# Designing a minibinder for a T9SS C-terminal target domain-containing protein

The target is a T9SS C-terminal target domain-containing protein from Prevotellaceae.

Target sequence: MGCSSLTSVTIPNSVTTIGGEAFSGCTNLQKVHIGDSVKAIGEYAFDYCTSITQISSEAVVPPTCESGVFTNINKSKCKLIVPKNSLDAYKQAYQWKDFLLIEDNTTGITNTVYNKAGLADVYTIDGTKRLSKASTDEINALPKGVYIVNGKKIIIK

Starting binder: MRKLPFELLGSAFLIDKDGNLVGLFAFKQKDGTELYVYADLKDGKIVYYATNDAEEKYKKVSSLSPEMEEFIRERLERAKKRLR

A model of the two together, with the target as the first chain:
Amino acid sequence: MGCSSLTSVTIPNSVTTIGGEAFSGCTNLQKVHIGDSVKAIGEYAFDYCTSITQISSEAVVPPTCESGVFTNINKSKCKLIVPKNSLDAYKQAYQWKDFLLIEDNTTGITNTVYNKAGLADVYTIDGTKRLSKASTDEINALPKGVYIVNGKKIIIK
Amino acid sequence: MRKLPFELLGSAFLIDKDGNLVGLFAFKQKDGTELYVYADLKDGKIVYYATNDAEEKYKKVSSLSPEMEEFIRERLERAKKRLR
């Protein structure tokens, strides 16, 4: 929908369907929050959301995606946050499963922890120390992937 | 006023739980502030919700400016015809 100035959007809990191409070409859109009642997402709904870094969904059942919903999104850098009992469902659901950074809302991307002033040790998921006493900027500059910061799993986009 | 007192930053059309058309609109207002509007078309009547921050919850509002309401109504009616 020609929404190049839109940076963030919240889809309210009263919505059940996100229409085809609803956010197509929203090249500055960074964050999307999907309410708990969305059942379906139309074709190309988020196509060319090239700046998107976070999608959060309250939907326990992954919405059914028509074709091309997430084309031209950098799925290696976009964090997908889902309900705690839905993690496996989103990891298996068509198109949702293509996101590399899927976590539930209880594993804590601890934005609080790693966005706080101060320094933190960063480990890879296998326990290897990747950075020592890193600043927030250094953590945000890590290659995309999953890391442990102050004992909390974080996802770098 | 010959020009609208706001600029459309983006819009999207959605369907609510009752099958009603919903419009999400983002506006840049004359004073430079942004307004995000969720407009629910129910039984020919539009219920408006708004927020100044796209990451905050929308709050029900009794009205918007007349120009903004007419803009939204025209867009919702056009979208409704296309959906049949």
């Amino acid at each position: 929908m020609g929404c190049s100035s839109l940076t963030s959007v919240t889809i309210p809990n009263s919505v059940t369907t996100i229409g085809g191409e609803a956010f197509s070409g929203c090249t500055n859109l960074q964050k999307v929050h999907i309410g708990d009642s969305v059942k379906a997402i139309g074709e190309y709904a988020f196509d060319y959301c090239t700046s998107i870094t976070q999608i959060s969904s309250e939907a326990v059942v992954p919405p059914t995606c028509e074709s091309g919903v997430f084309t031209n999104i950098n799925k290696s850098k976009c964090k997908l946050i889902v309900p705690k009992n839905s993690l496996d469902a989103y990891k298996q659901a068509y198109q949702w499963k293509d996101f590399l950074l899927i976590e539930d809302n209880t594993t804590g991307i601890t934005n609080t922890v790693y966005n706080k002033a101060g320094l933190a040790d960063v480990y890879t998921i296998d326990g290897t120390k990747r950075l020592s006493k890193a600043s927030t900027d250094e953590i945000n500059a890590l290659p995309k992937g999953v890391y442990i910061v102050n004992g909390k799993k974080i996802i770098i986009k | 006023m010959r020009k609208l007192p706001f600029e459309l930053l983006g819009s999207a059309f959605l369907i609510d739980k009752d099958g009603n058309l919903v419009g999400l609109f983002a506006f840049k207002q004359k004073d430079g502030t942004e307004l995000y509007v969720y407009a629910d078309l129910k039984d020919g009547k539009i219920v408006y919700y708004a927020t100044n921050d796209a990451e905050e919850k929308y709050k029900k509002v009794s009205s918007l400016s007349p120009e903004m309401e007419e803009f939204i109504r025209e867009r919702l009616e056009r979208a409704k015809k296309r959906l049949r």

All structures and outcomes here are computed predictions, untested by experiment.

## Trial 1: A54E, E55K

Problem: Binder loop residue A54 touches target S8 and T10, while its neighbour E55 forms a salt bridge with target K31. What do A54E and E55K do?

Solution: Computed binding goes down, and the binder cannot be placed reliably. The new lysine may repel target K31. The starting design remains the running best.

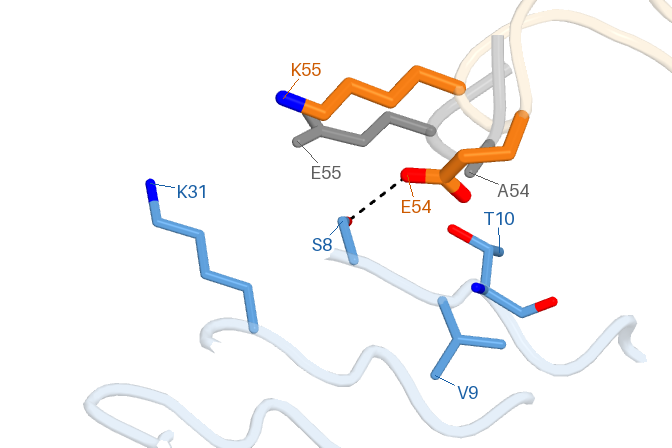
A54E and E55K near target S8, T10 and K31, with old side chains gray, new ones orange and target residues blue. Only one of the repeated predictions is pictured each time, with dashes for its possible hydrogen bonds; a bond that most other predictions lack is treated as absent in the text.

## Trial 2: A12K, Y38Q, E55R

Problem: A12, in the binder's first strand, rests against target A22 and F23. Y38, in its third, contacts target P12 and S14, and binder E55 pairs with target K31. How do A12K, Y38Q and E55R fare?

Solution: The variant is predicted to bind far worse, with no clear pose. Charge on a nonpolar patch, a lost ring and a reversed charge could each contribute.

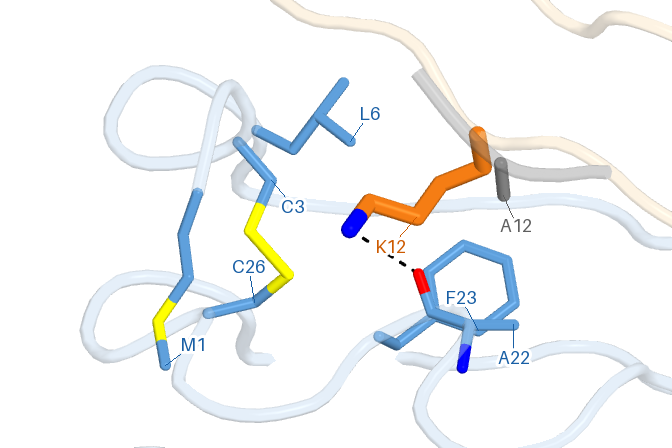
A12K beside target A22 and F23.

## Trial 3: S11P, L24A

Problem: Binder S11 grazes target M1 and A22, and second-strand L24 leans on target P12. What follows from S11P and L24A?

Solution: They are predicted to weaken binding, leaving the placement uncertain. Proline may distort the first strand, and alanine offers less nonpolar surface.

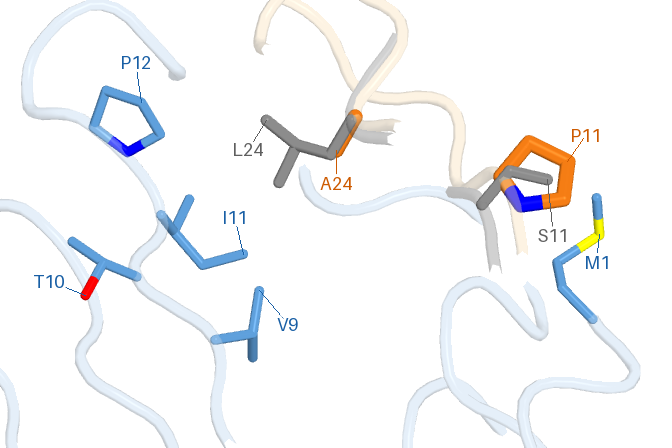
S11P and L24A overlaid on the earlier pose, near target M1 and P12.

## Trial 4: L9W, A12L, E55Q

Problem: Binder L9, in the first strand, touches target S5. Binder A12 meets target A22 and F23, and E55 pairs with target K31. What about L9W, A12L and E55Q?

Solution: Computed binding drops, and no dependable complex emerges. The larger side chains may crowd the strand, and glutamine cannot form a salt bridge.

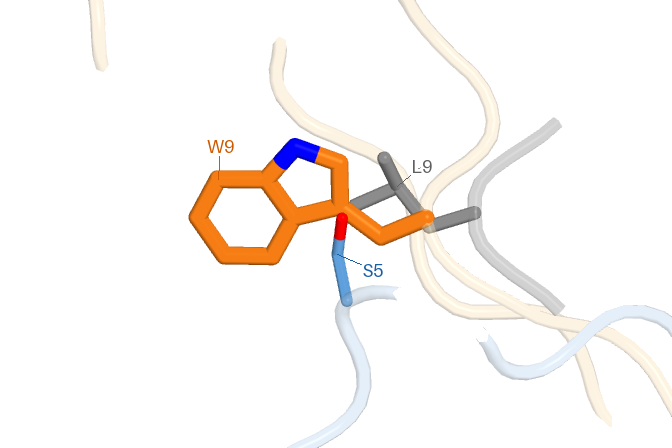
L9W beside target S5.

## Trial 5: L14F, A26L

Problem: First-strand L14 nestles among target I11, V15 and I18, while second-strand A26 brushes target L6. How does the binder respond to L14F and A26L?

Solution: It is predicted to bind worse and has no settled pose. Both changes stay hydrophobic, so size or shape is the likelier cause.

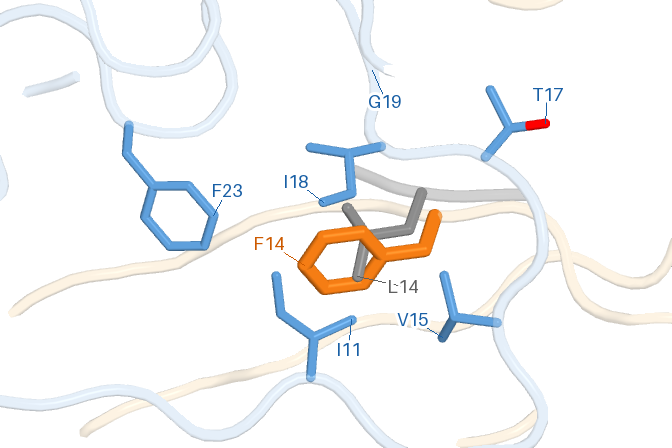
L14F among target I11, V15 and I18.

## Trial 6: L9D, I15H

Problem: Binder L9 touches target S5. Binder I15 pairs its backbone with target T16 and T17 and lies against the latter. What do L9D and I15H bring?

Solution: Computed binding goes down, with no trustworthy contacts to inspect. Polar side chains may pack less well along this strand.

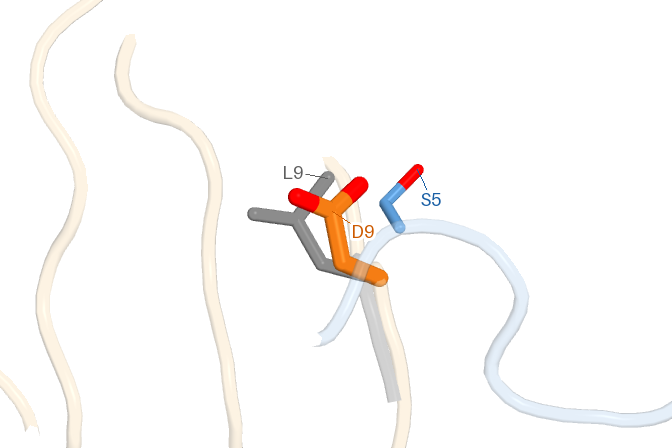
L9D beside target S5.

## Trial 7: A54V, E55L

Problem: Binder A54 contacts target S8 and T10, and E55 pairs with target K31. What happens when A54V and E55L make this loop more hydrophobic?

Solution: The pair is predicted to weaken binding, and the pose is unresolved. Losing the salt bridge is a plausible reason, though valine's branching may also matter.

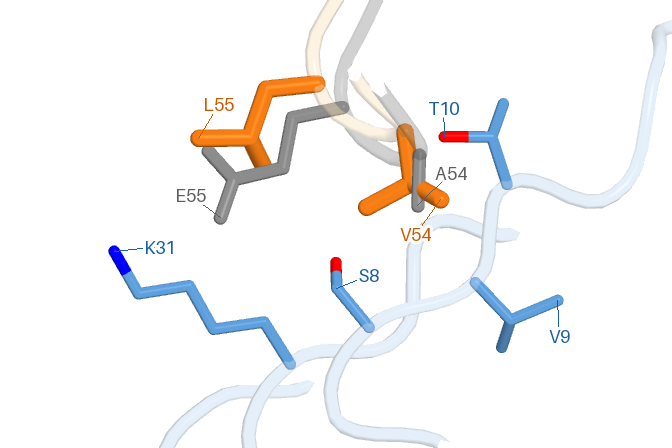
A54V and E55L near target S8, T10 and K31.

## Trial 8: L9M, F13Y

Problem: In the binder's first strand, L9 touches target S5 and F13 skims target G19 and A22. How do L9M and F13Y fare?

Solution: Computed binding goes up, making this the running best. Both new residues keep the old contacts, so these do not explain the gain. Flexible methionine may fit the target loop more comfortably.

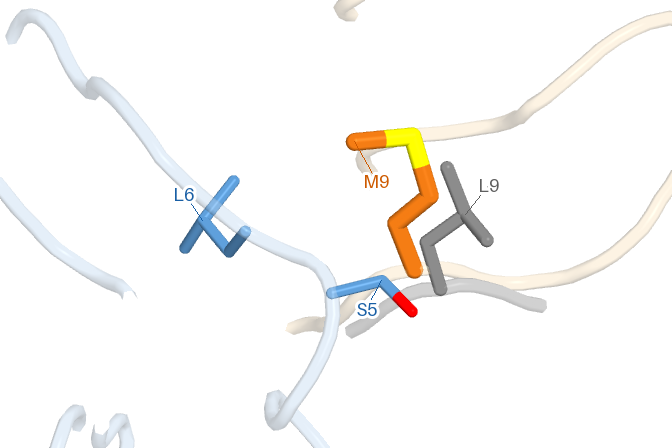
L9M beside target S5 and L6.

## Trial 9: A12G, Y38N

Problem: Binder A12 meets target A22 and F23. Binder Y38 lies against target P12 and V15 and hydrogen-bonds to target S14. What do A12G and Y38N do?

Solution: The design is predicted to bind much worse and lacks a reliable pose. Asparagine probably cannot replace the ring's reach and packing, although its effect is not isolated.

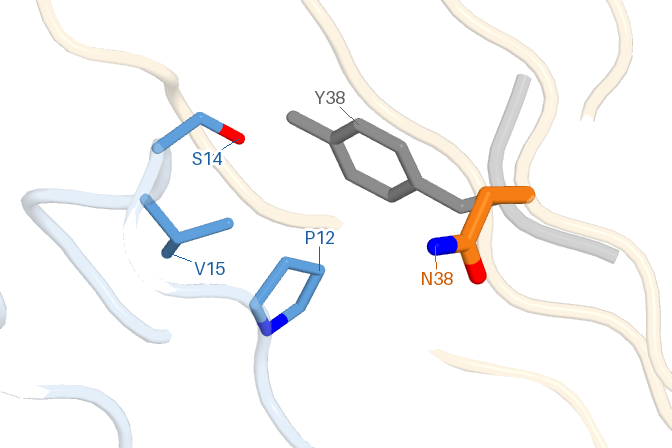
Y38N near target P12, S14 and V15.

## Trial 10: A12V, Y58T

Problem: Binder A12 faces target A22 and F23. Binder loop residue Y58 covers target T10 and P12, hydrogen-bonding to the former's backbone. What about A12V and Y58T?

Solution: Computed binding falls sharply, and the placement is uncertain. Valine may crowd the strand, while threonine may be too short to stand in for tyrosine.

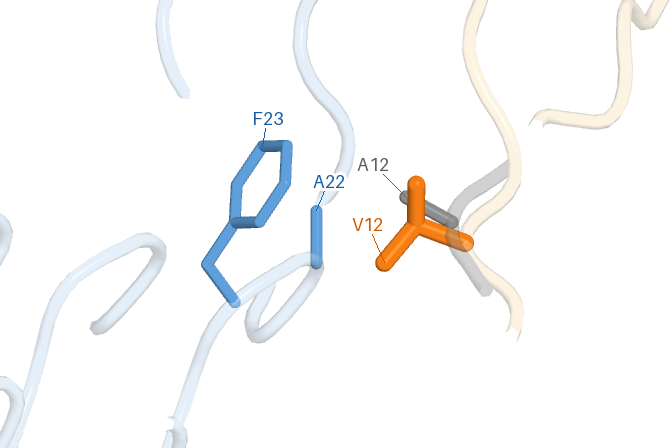
A12V beside target A22 and F23.

## Trial 11: A12G, D16N, K57P

Problem: In the binder, A12 meets target A22 and F23, D16 makes a backbone hydrogen bond to target T16, and loop residue K57 has no lasting target contact. What follows from A12G, D16N and K57P?

Solution: They are predicted to strengthen binding and join the running best. Binder G12 only grazes alanine's partners, N16 keeps its bond, and P57 stays unengaged. Binder M9 gains a backbone bond with target S5, while Y58 loses its bond to target T10. Glycine may let the strand settle differently, but no single change can be credited. Its tolerance here points toward Y38N as the trouble in trial 9.

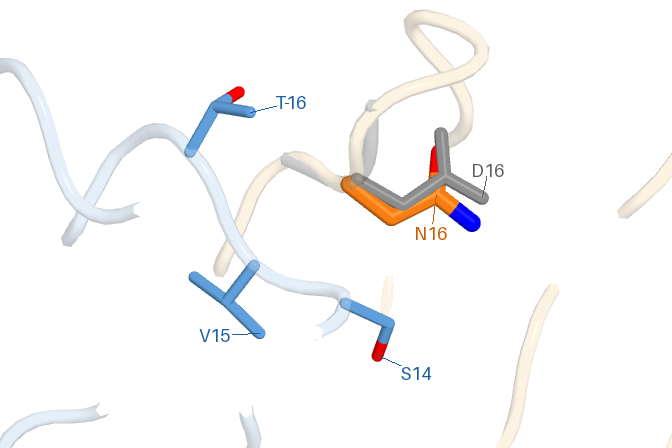
D16N near target S14, V15 and T16.

## Trial 12: S11Q, N16K, A54E

Problem: Binder S11 brushes target M1, C3 and A22, N16 bonds to target T16, and A54 contacts target S8 and T10. How do S11Q, N16K and A54E fare?

Solution: Computed binding goes down steeply, and the binder shifts. Its Q11 now grazes target E21, K16 rests on target S14, and E54 skims target T7. New contacts form elsewhere, but binder M9 leaves target S5 and Y38 leaves target P12. The longer side chains may not fit the earlier arrangement.

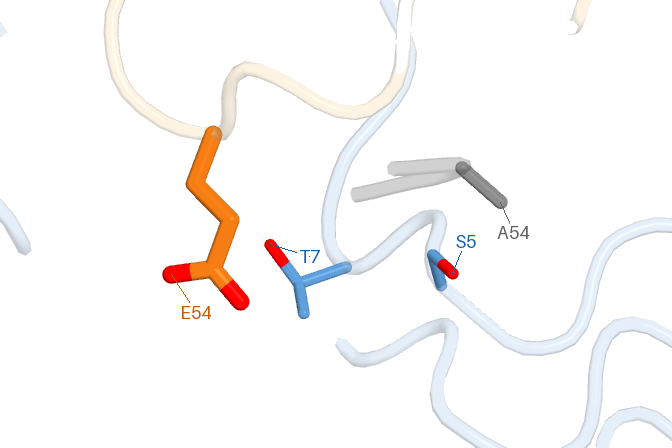
A54E near target S5 and T7, with the two binders superimposed.

## Trial 13: L14Y, K17Q

Problem: Binder L14 sits among target I11, V15 and I18. Binder loop residue K17 pairs its backbone with target S14, touches target T16 and hydrogen-bonds to target S37. What do L14Y and K17Q do?

Solution: They are predicted to weaken binding greatly, with no convincing pose. Tyrosine may be too bulky for leucine's site, and glutamine may not reproduce lysine's contacts.

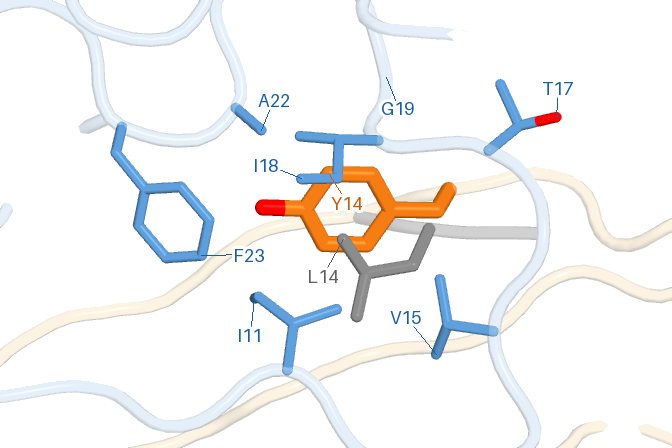
L14Y overlaid on the earlier pose, among target I11, V15 and I18.

## Trial 14: L14F, A54Q

Problem: Binder L14 occupies that same hydrophobic patch, and A54 adjoins target S8 and T10. What comes of L14F and A54Q?

Solution: This variant is predicted to bind far worse and cannot be placed with confidence. Every design with a ring at binder position 14 has lost ground, suggesting limited room, though each carried another change.

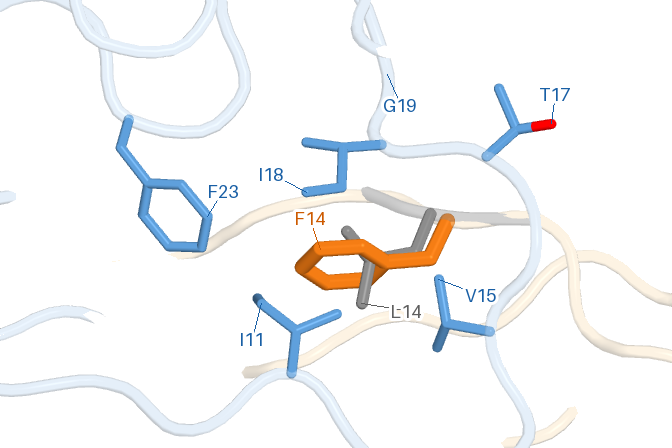
L14F near target V15, I18 and F23.

## Trial 15: K17R, L24Y, E55T

Problem: Binder K17 engages target S14, T16 and S37, L24 now touches target I11, and E55 pairs with target K31. What about K17R, L24Y and E55T?

Solution: Computed binding plunges, leaving no clear complex. Arginine preserves the charge, but threonine gives up the salt bridge and tyrosine may crowd a nonpolar contact.

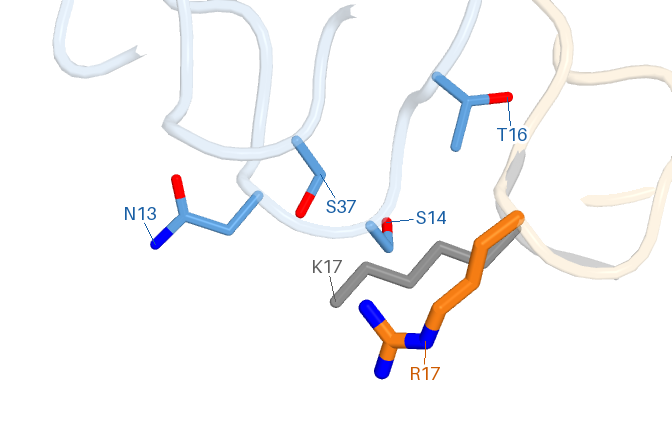
K17R near target S14, T16 and S37.

## Trial 16: E56I, L83R

Problem: Neither E56, in a binder loop, nor L83, in its helix, touches the target consistently. What do E56I and L83R do?

Solution: The design is predicted to bind better and becomes the running best. Binder I56 makes no steady contact, and R83 just reaches target G19 and G20. Binder L24 gains packing on target P12, and Y58 both packs against and bonds to target T10, while L14 loses target I11. The benefit may be indirect, since the changed residues' own contacts explain little.

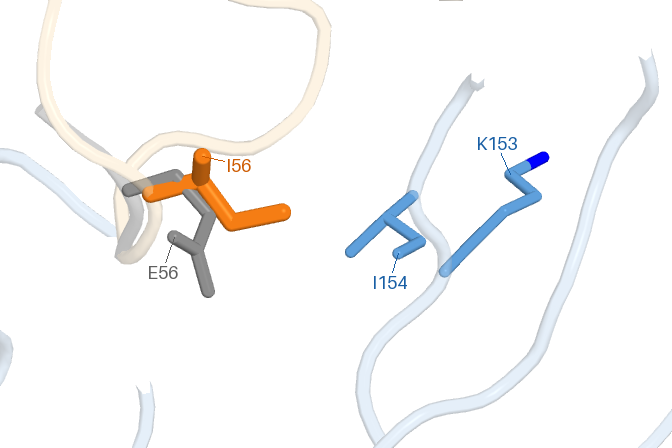
E56I with target K153 and I154, the two binders superimposed.

## Trial 17: M9Q, E55R

Problem: Binder M9 rests on target S5 and makes backbone bonds with target S5 and L6. Binder E55 pairs with target K31. How do M9Q and E55R fare?

Solution: They are predicted to weaken binding severely, and no firm pose remains. Arginine probably repels target K31, and glutamine may pack less well than methionine.

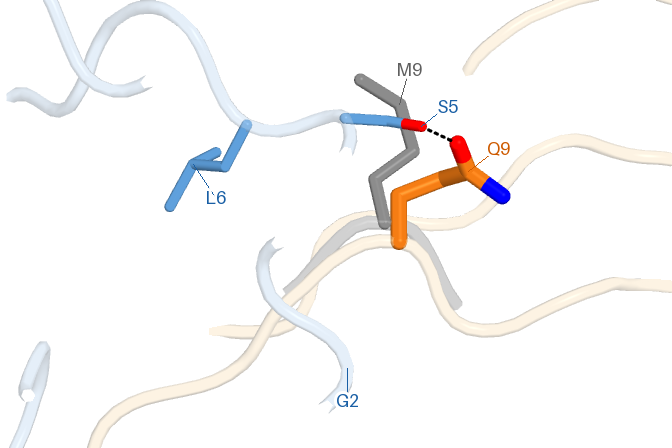
M9Q near target G2, S5 and L6.

## Trial 18: N52P, A54P, E55D

Problem: Among the binder's loop residues, N52 has no stable target contact, A54 meets target S8 and T10, and E55 pairs with target K31. What follows from N52P, A54P and E55D?

Solution: Computed binding goes down, so the running best stands. Binder P52 stays unengaged, P54 keeps alanine's contacts and adds target V9, and D55 retains the salt bridge. Binder L14 regains target I11, L24 trades target P12 for V9, and S11 loses a backbone bond with target M1. These mixed shifts give no clear explanation, though the prolines may strain the loop.

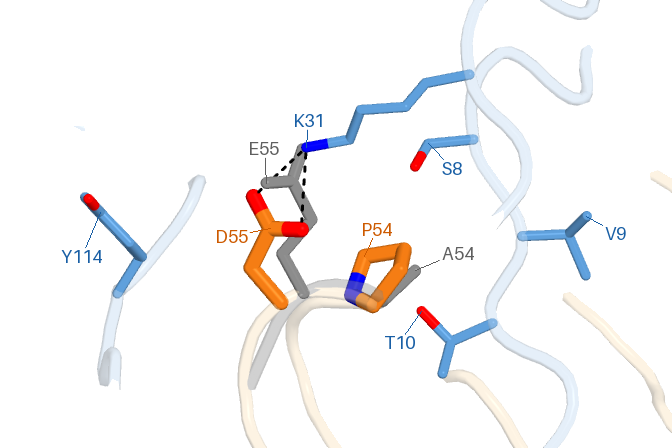
E55D and A54P near target S8, V9, T10 and K31, with the two binders superimposed.

## The final design

The overall best comes from trial 16. It carries L9M, A12G, F13Y, D16N, E56I, K57P and L83R, and is predicted to bind far better than the start.

Final binder: MRKLPFELMGSGYLINKDGNLVGLFAFKQKDGTELYVYADLKDGKIVYYATNDAEIPYKKVSSLSPEMEEFIRERLERAKKRRR

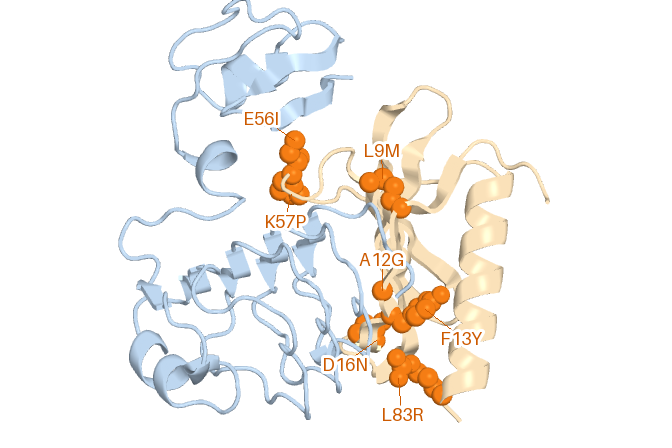
The final complex, with the target pale blue, the binder pale orange and side chains that differ from the start as orange spheres.

## What this target wants

The predictions favor a first binder strand that hydrogen-bonds along the target through its backbone: M9 to target S5 and L6, S11 to target M1, Y13 to target G19, and I15 through the adjoining loop residue K17 to target S14, T16 and T17. Along this stretch they favor a flexible nonpolar side chain at 9, a very small one at 12, aliphatic ones at 14 and 15, and lysine at 17.

Elsewhere on the binder, they favor leucine at 24 and tyrosines at 38 and 58 around target P12, alanine at 54, and glutamate at 55 opposite target K31.

They disfavor bulk at binder positions 12 and 54, rings at 14, short replacements for the tyrosines at 38 and 58, and loss or reversal of the charge at 55. Since every trial combines changes, these preferences for individual positions are inferences.